Mutating a minibinder against Mytilus HPGDS

An arginine stood out among the aromatic side chains at the binding site of the target, HPGDS from Mytilus, offering a positive charge to a 67-residue minibinder. All structures and outcomes described here were computed predictions, and none was checked by experiment.

Target sequence: MGSGGSKSASYNYKLTYFNARGRGEVARLCFAVAGVKYEDIRIEQADWPALKPKTPLGFLPVLNINGNELTQKLVIDRFLAGQFGLLGSSDLERSKIDEVMTTISDFTVDLSGTFFIQEEDAKATAVKNILDTKLPAMMAYIEKTMNENKTQSGYVVGGKLSVADLTVFNCLETLTNVSPTALDEYTRIRDLNTKIGIISSIAKYVASRPKTPI

Starting binder: MSKETFEELKELVKELKEEAKESGDPRTEEDGIVLVFLFIKNNDVDDFTDSELLSLIFTGNLDRLPK

Backbone model:
Amino acid sequence: MGSGGSKSASYNYKLTYFNARGRGEVARLCFAVAGVKYEDIRIEQADWPALKPKTPLGFLPVLNINGNELTQKLVIDRFLAGQFGLLGSSDLERSKIDEVMTTISDFTVDLSGTFFIQEEDAKATAVKNILDTKLPAMMAYIEKTMNENKTQSGYVVGGKLSVADLTVFNCLETLTNVSPTALDEYTRIRDLNTKIGIISSIAKYVASRPKTPI
Amino acid sequence: MSKETFEELKELVKELKEEAKESGDPRTEEDGIVLVFLFIKNNDVDDFTDSELLSLIFTGNLDRLPK
Repeated sequence: MGSGGSKSASYNYKLTYFNARGRGEVARLCFAVAGVKYEDIRIEQADWPALKPKTPLGFLPVLNINGNELTQKLVIDRFLAGQFGLLGSSDLERSKIDEVMTTISDFTVDLSGTFFIQEEDAKATAVKNILDTKLPAMMAYIEKTMNENKTQSGYVVGGKLSVADLTVFNCLETLTNVSPTALDEYTRIRDLNTKIGIISSIAKYVASRPKTPI
Repeated sequence: MSKETFEELKELVKELKEEAKESGDPRTEEDGIVLVFLFIKNNDVDDFTDSELLSLIFTGNLDRLPK
């Protein structure tokens, strides 16, 4: 048996996000892989207007830890990863993990920003640029990062599972929902996706969670 | 989708676009997209496969909803 449970496993965790994967799902995957209990609060559309002004910055997710609130998805994910041993084994590995998370976050922001472009021709052009240029660049970046991983673990960074792997895994799920063949030419990423998906705690969580396309 | 539900969806999208314009914060924008998704799924909109819904969400072309 490994070492005993972490003191962080005894904290009262409450994650508040919408009833979707979105910006809340990597945190949920961290809880699942760590085997740590938490309140998974999923807000419906009709309840959000009343809740929004009560949140620290007017958006979700929000994590409550023993009465203390954290917001910002990247902050929450990094906090949980640190608590659960998912931040790699060195300062450089932690920084590479942050780099992966931020790169995927930047892509997500770019894609969601097209929703608010007012002119239809400009919107269509922006979406095409994202799909034809930015998406392949992000995928190439992930594969390059995996190729440079000297441990040859099959994970994105370092010799063991990290929150970078969970971040990639969640992103790929949305991409394959849109395009079932999206991973066909990215052998290492496809292998990673399978490797993460068969982790028992991840598989159990994915099978039991609400099904959402995003 | 009933005509009433479609008009509610259009009003929601209009409100979220105005809020995103006022905020300028990309995380508020991302929340808006999720809220549109939740509205559509919660109102039992039979006209969309998951793939069609994702296309509408990512392209943002909800004003021209397909059947």

The binder's second helix met this arginine, target Arg23, through salt bridges from Glu30 and Asp31. The same helix laid nonpolar side chains against target Phe18, Phe115 and the tail from Thr212 to Ile214, while the first and third helices made further contacts. Each variant was made from the best design so far, called the baseline, and compared with it.

(1) With serine in place of binder Thr59, the design was predicted to hold the target about as tightly as the baseline did. Either residue, in the third helix, only grazed target Lys123, so threonine's extra methyl group apparently contributed little. Binder Glu30 gained a contact with target Val109, but the mutation was not kept.

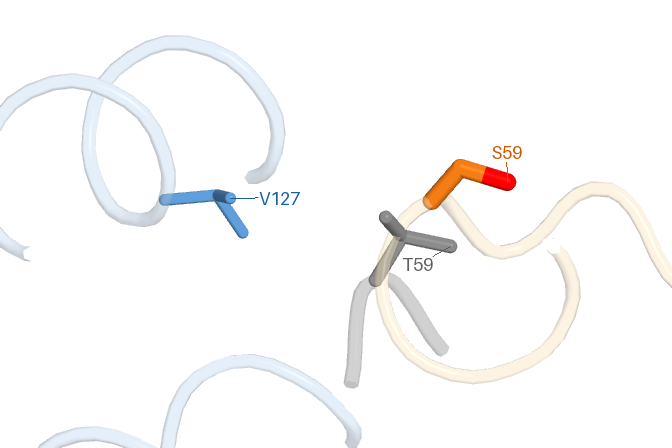
Serine in place of binder Thr59 near target Val127, with the old side chain gray, the new one orange and the target blue. In every panel, a dashed line is a polar contact in that particular model; the discussion ignores those that don't recur across predictions.

(2) The variant with leucine in place of binder Pro26 and alanine in place of Phe37 had far weaker predicted binding than the baseline and was discarded. In the second helix, the proline had rested on target Val109 and the phenylalanine on target Thr212, Pro213 and Ile214. The variant could not be placed reliably. Alanine may have left the tail uncovered, or losing proline may have altered the start of the helix.

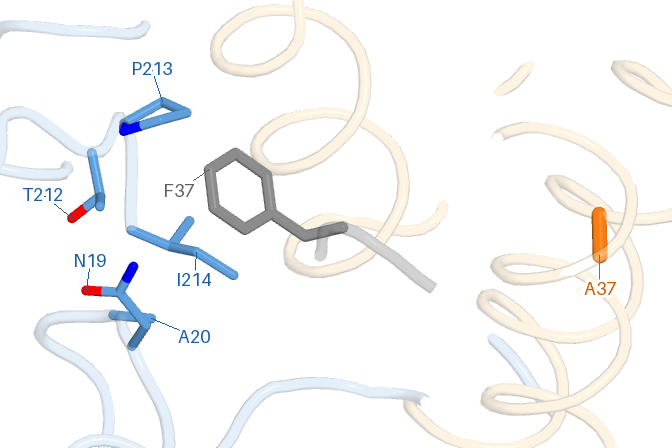
Alanine in place of binder Phe37, overlaid on the baseline pose, with target Asn19, Ala20 and Thr212 to Ile214.

(3) Alanine in place of binder Asp44 was a heavy loser for predicted binding, and aspartate stayed. This loop residue had made no lasting contact with the target, yet the variant had no dependable bound position. The contacts did not explain the loss, although aspartate often steadies a turn by hydrogen bonding to nearby backbone.

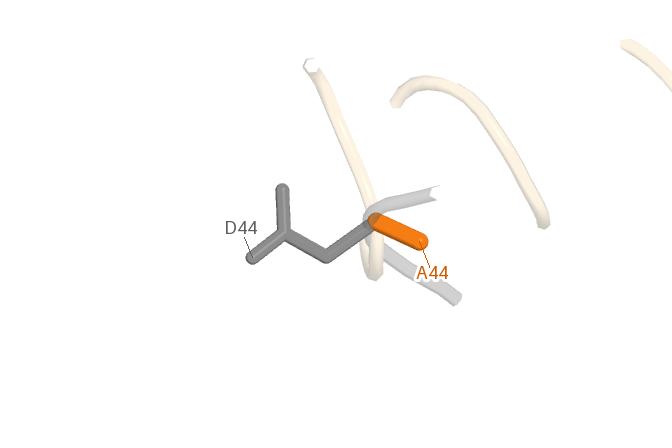
Alanine in place of binder Asp44, overlaid on the baseline pose, with no target residue near enough to draw.

(4) With aspartate in place of Glu19 in its first helix, the binder was expected to grip about as tightly as the baseline. Both acids formed a salt bridge with target Lys52, suggesting that this pairing tolerated a shorter side chain. A hydrogen bond also appeared between binder Asn61 and target Glu120, but the baseline remained unchanged.

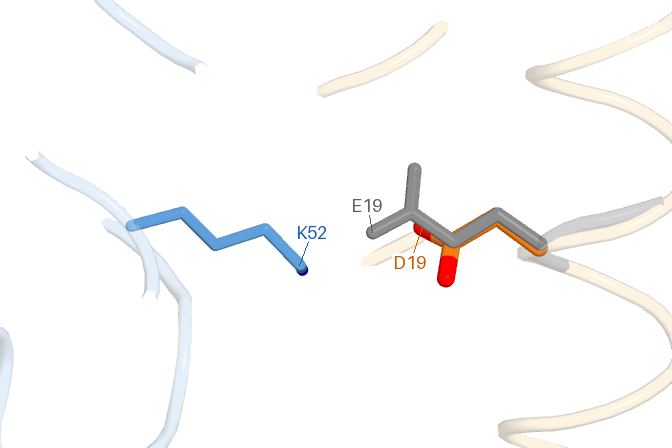
Aspartate in place of binder Glu19, with target Lys52.

(5) The variant carrying leucine in place of binder Glu29 and tyrosine in place of Glu30 was computed to bind less tightly than the baseline and was set aside. These second-helix glutamates had lain against target Phe116 and Arg23, respectively, and the new contacts were uncertain. Tyrosine could not supply the charge for the salt bridge, a plausible cause that this pair alone could not establish.

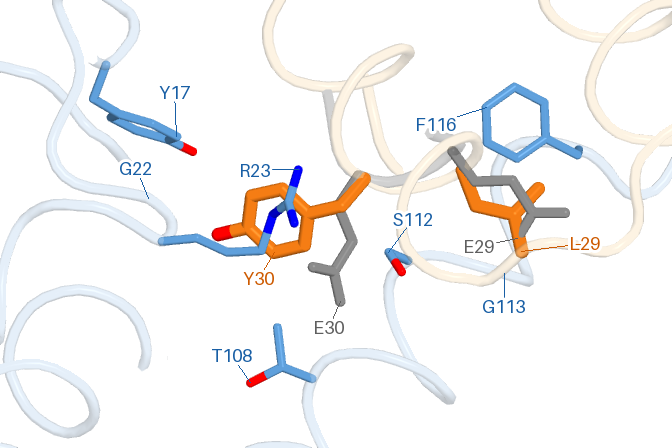
Leucine and tyrosine in place of binder Glu29 and Glu30, with target residues including Arg23, Ser112 and Phe116.

(6) Leucine in place of binder Glu30, on its own, was a loser for modelled binding and was dropped. Glutamate had both packed and paired with target Arg23, whereas the leucine variant found no convincing pose. Since leucine offered similar bulk without charge, the result suggested that the arginine needed an acidic partner here.

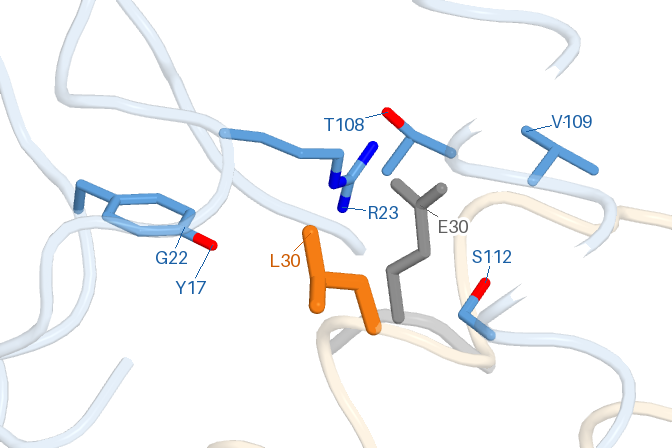
Leucine in place of binder Glu30, with target residues including Arg23, Val109 and Ser112.

(7) With alanine in place of Asp31 and serine in place of Asn61, the binder was predicted to hold on far more loosely than the baseline. Binder Asp31 had touched target Phe18, paired with Arg23 and accepted a hydrogen bond from the Leu60 backbone, while binder Asn61, in a loop, had only brushed target Glu120. No trustworthy pose emerged, and neither mutation was kept. The missing carboxylate was the likelier cause, though its effect was not isolated.

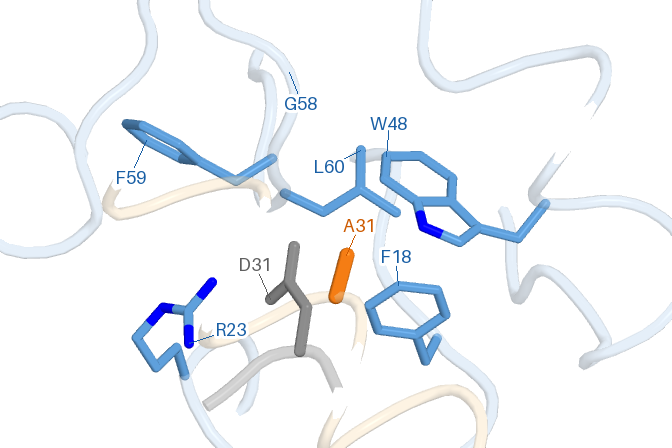
Alanine in place of binder Asp31, overlaid on the baseline pose, with target residues including Phe18, Arg23 and Leu60.

(8) The variant with phenylalanine in place of binder Asp31 and tryptophan in place of Phe58 had much lower computed affinity than the baseline and was abandoned. Its placement was unresolved. A phenyl ring could reproduce neither of aspartate's polar bonds, and tryptophan may have crowded the spot where the third helix had met target Leu111.

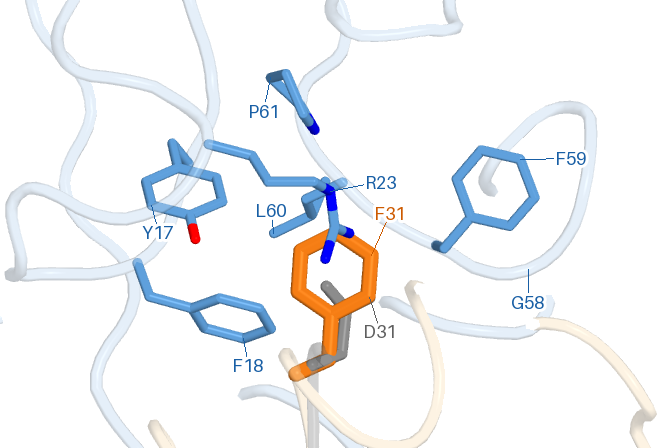
Phenylalanine in place of binder Asp31, overlaid on the baseline pose, with target residues including Phe18, Arg23, Phe59 and Leu60.

(9) Valine in place of binder Leu54 was a winner for predicted binding and entered the baseline. From the third helix, leucine had reached target Asn177, Val178, Pro213 and Ile214, and valine retained all but Ile214. The shorter nonpolar side chain may have fitted more comfortably beside the tail, but the contacts alone did not account for the gain.

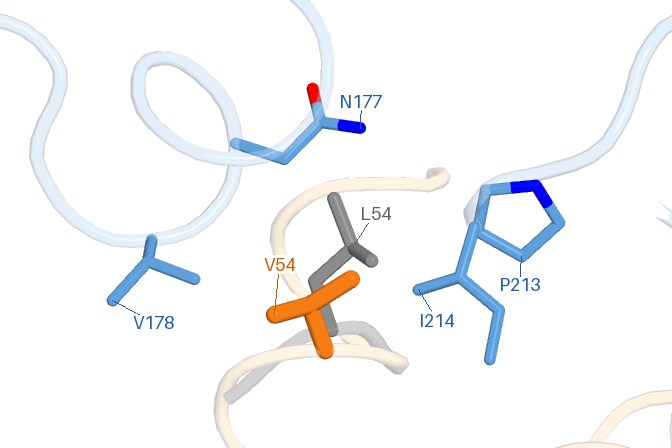
Valine in place of binder Leu54, with target Asn177, Val178, Pro213 and Ile214.

(10) With lysine in place of Ile57 and histidine in place of Phe58, the binder's modelled hold was far looser than the baseline's, and both mutations were rejected. The original third-helix residues had covered target Phe115 and Leu111, respectively. The variant's contacts could not be assigned, but charged or polar groups probably suited this hydrophobic patch poorly, since burying them costs favorable interactions with water.

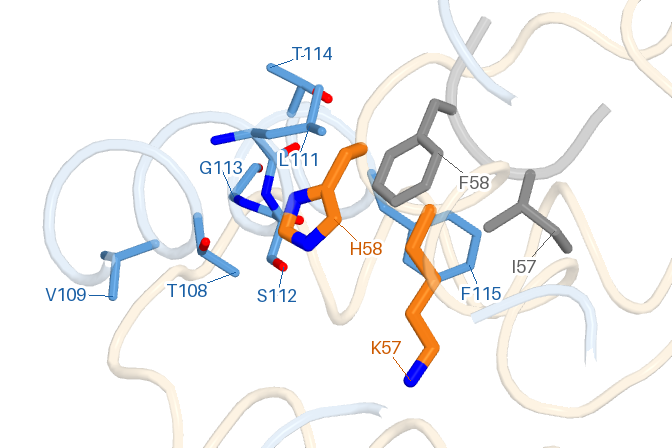
Lysine and histidine in place of binder Ile57 and Phe58, overlaid on the baseline pose, with target residues including Leu111 and Phe115.

(11) The variant with methionine in place of binder Glu29 and valine in place of Asp31 was predicted to bind less tightly than the baseline and was not retained. Methionine preserved the contact with target Phe116 and added Phe115. Valine still touched target Phe18 and traded Phe59 for Trp48, but lost the bonds to Arg23 and the Leu60 backbone. Elsewhere, binder Glu30 gained target Ser112, while binder Arg27 and Ile33 stopped packing against target Arg23 and Phe116, respectively. The new packing apparently could not repay these losses.

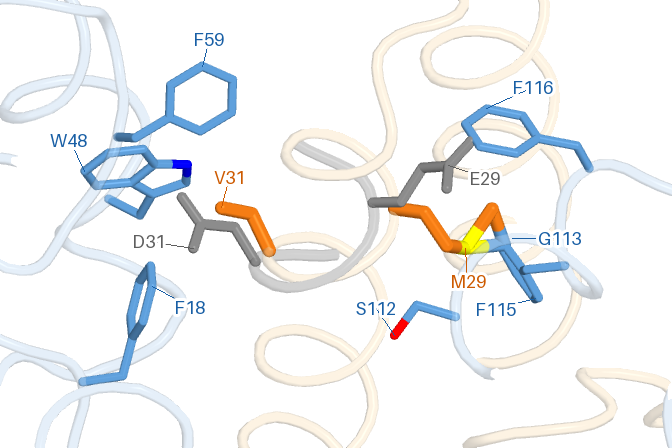
Methionine and valine in place of binder Glu29 and Asp31, with target residues including Phe18, Trp48, Phe115 and Phe116.

(12) Histidine in place of binder Lys41, with glutamate in place of Ser51, made a losing pair for computed binding, and the baseline stood. In the second helix, lysine had lacked a steady partner and histidine only skimmed target Lys211. In the third, serine's hydrogen bond to the backbone of target Asn177 gave way to a glancing contact, perhaps because glutamate was too long and lacked a hydroxyl. Binder Val13 and Leu38 also lost target Phe115 and Glu44, respectively.

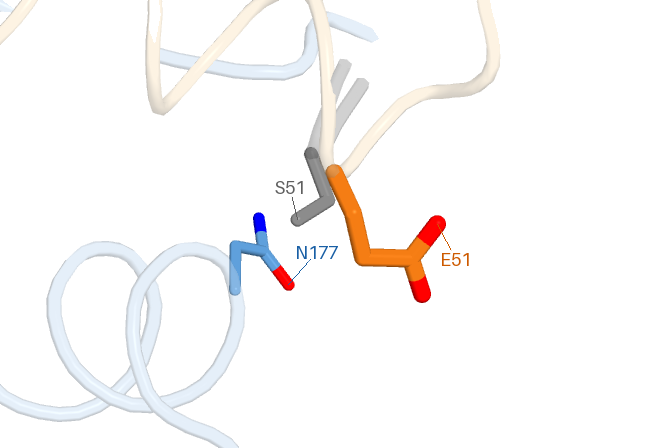
Glutamate in place of binder Ser51, with target Asn177.

(13) With serine in place of Lys17 and valine in place of Thr28, the binder was predicted to hold on more tightly than the baseline, and both mutations were carried forward. Serine, like lysine, met target Phe116 from the first helix. Valine, in the second, lightly touched target Lys52, Gly58 and Phe59, where threonine had made no steady contact. Binder Val13 shifted from target Phe115 to Phe116, joined by binder Leu16, while binder Ala20 and Phe39 lost target Phe116 and Gln45, respectively. The smaller serine may have let the helix settle around the ring, but neither mutation was tested alone.

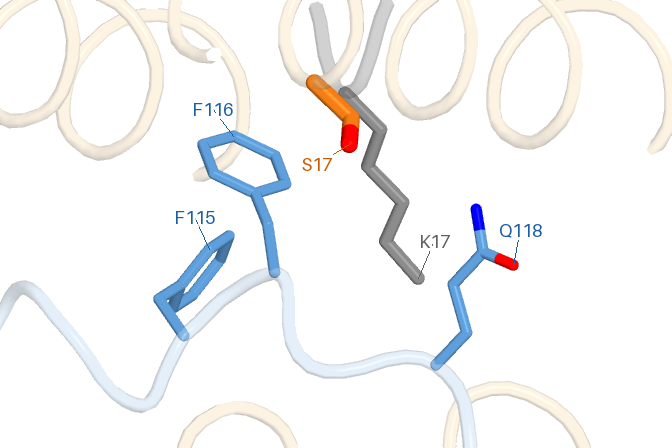
Serine in place of binder Lys17, with target Phe115, Phe116 and Gln118.

(14) The variant with aspartate in place of binder Glu30 and arginine in place of Leu38 had far weaker expected binding than the baseline and went no further. These second-helix residues had engaged target Arg23 in the first case and Phe18 and Asn19 in the second; the new arrangement was uncertain. The shorter acid may have fallen short of its partner, or the added arginine may have disrupted nonpolar packing.

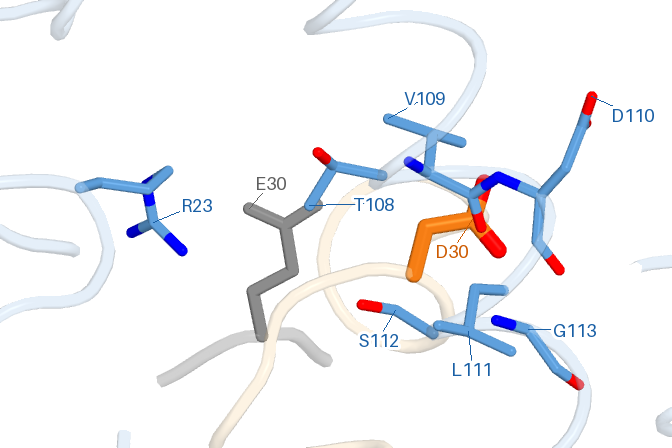
Aspartate in place of binder Glu30, overlaid on the baseline pose, with target residues including Arg23, Val109 and Ser112.

(15) Glycine in place of binder Pro26, with leucine in place of Ile57, lost heavily in predicted binding and was not adopted. Proline had rested on target Val109, while isoleucine had lain against target Phe115 and made a backbone hydrogen bond to Lys123. No reliable complex emerged. Glycine may have loosened the start of the second helix, or leucine's different branching may have spoiled the fit.

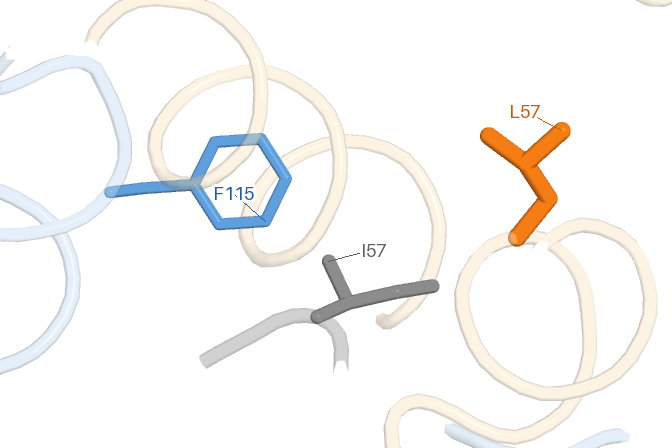
Leucine in place of binder Ile57, overlaid on the baseline pose, with target Phe115.

(16) With glycine in place of Val45 and isoleucine in place of Leu53, the binder was computed to grip more tightly than the baseline, which it replaced. Loop position 45 had no steady target contact before or after, and position 53, in the third helix, stayed against target Pro213. These unchanged contacts left the improvement unexplained.

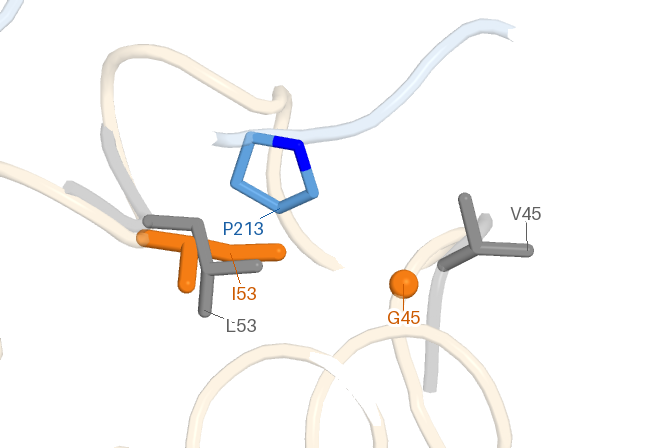
Glycine and isoleucine in place of binder Val45 and Leu53, with target Pro213.

This last variant was the best overall, with predicted binding far better than that of the starting binder. It carried the new residues Ser17, Val28, Gly45, Ile53 and Val54.

Final binder: MSKETFEELKELVKELSEEAKESGDPRVEEDGIVLVFLFIKNNDGDDFTDSEIVSLIFTGNLDRLPK

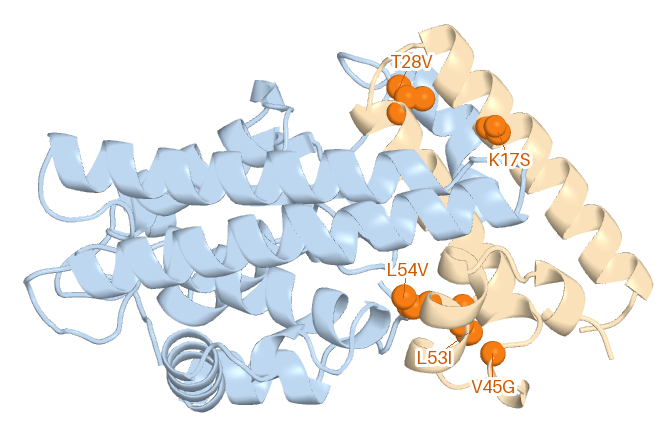
The final complex, with the target pale blue, the binder pale orange and side chains that differ from the start as orange spheres.

The predictions favored a binder that met target Arg23 with two acids, Glu30 and Asp31, the latter also bonding to the backbone of target Leu60. Around them, the best design offered nonpolar surfaces: binder Val34, Leu35 and Leu38 for target Phe18; binder Ile33, Phe37, Ile57 and Phe58 for the patch at target Leu111 and Phe115; and binder Phe37, Ile53 and a compact Val54 for the target's tail. Target Phe116 was met by binder Val13, Leu16 and a small Ser17, which was favored together with Val28. The predictions disfavored removing either central acid, putting charge on the hydrophobic face, or replacing binder Pro26, Phe37 or Ser51, although most of that evidence came from paired mutations. They also favored keeping binder Asp44, even though it made no steady contact with the target.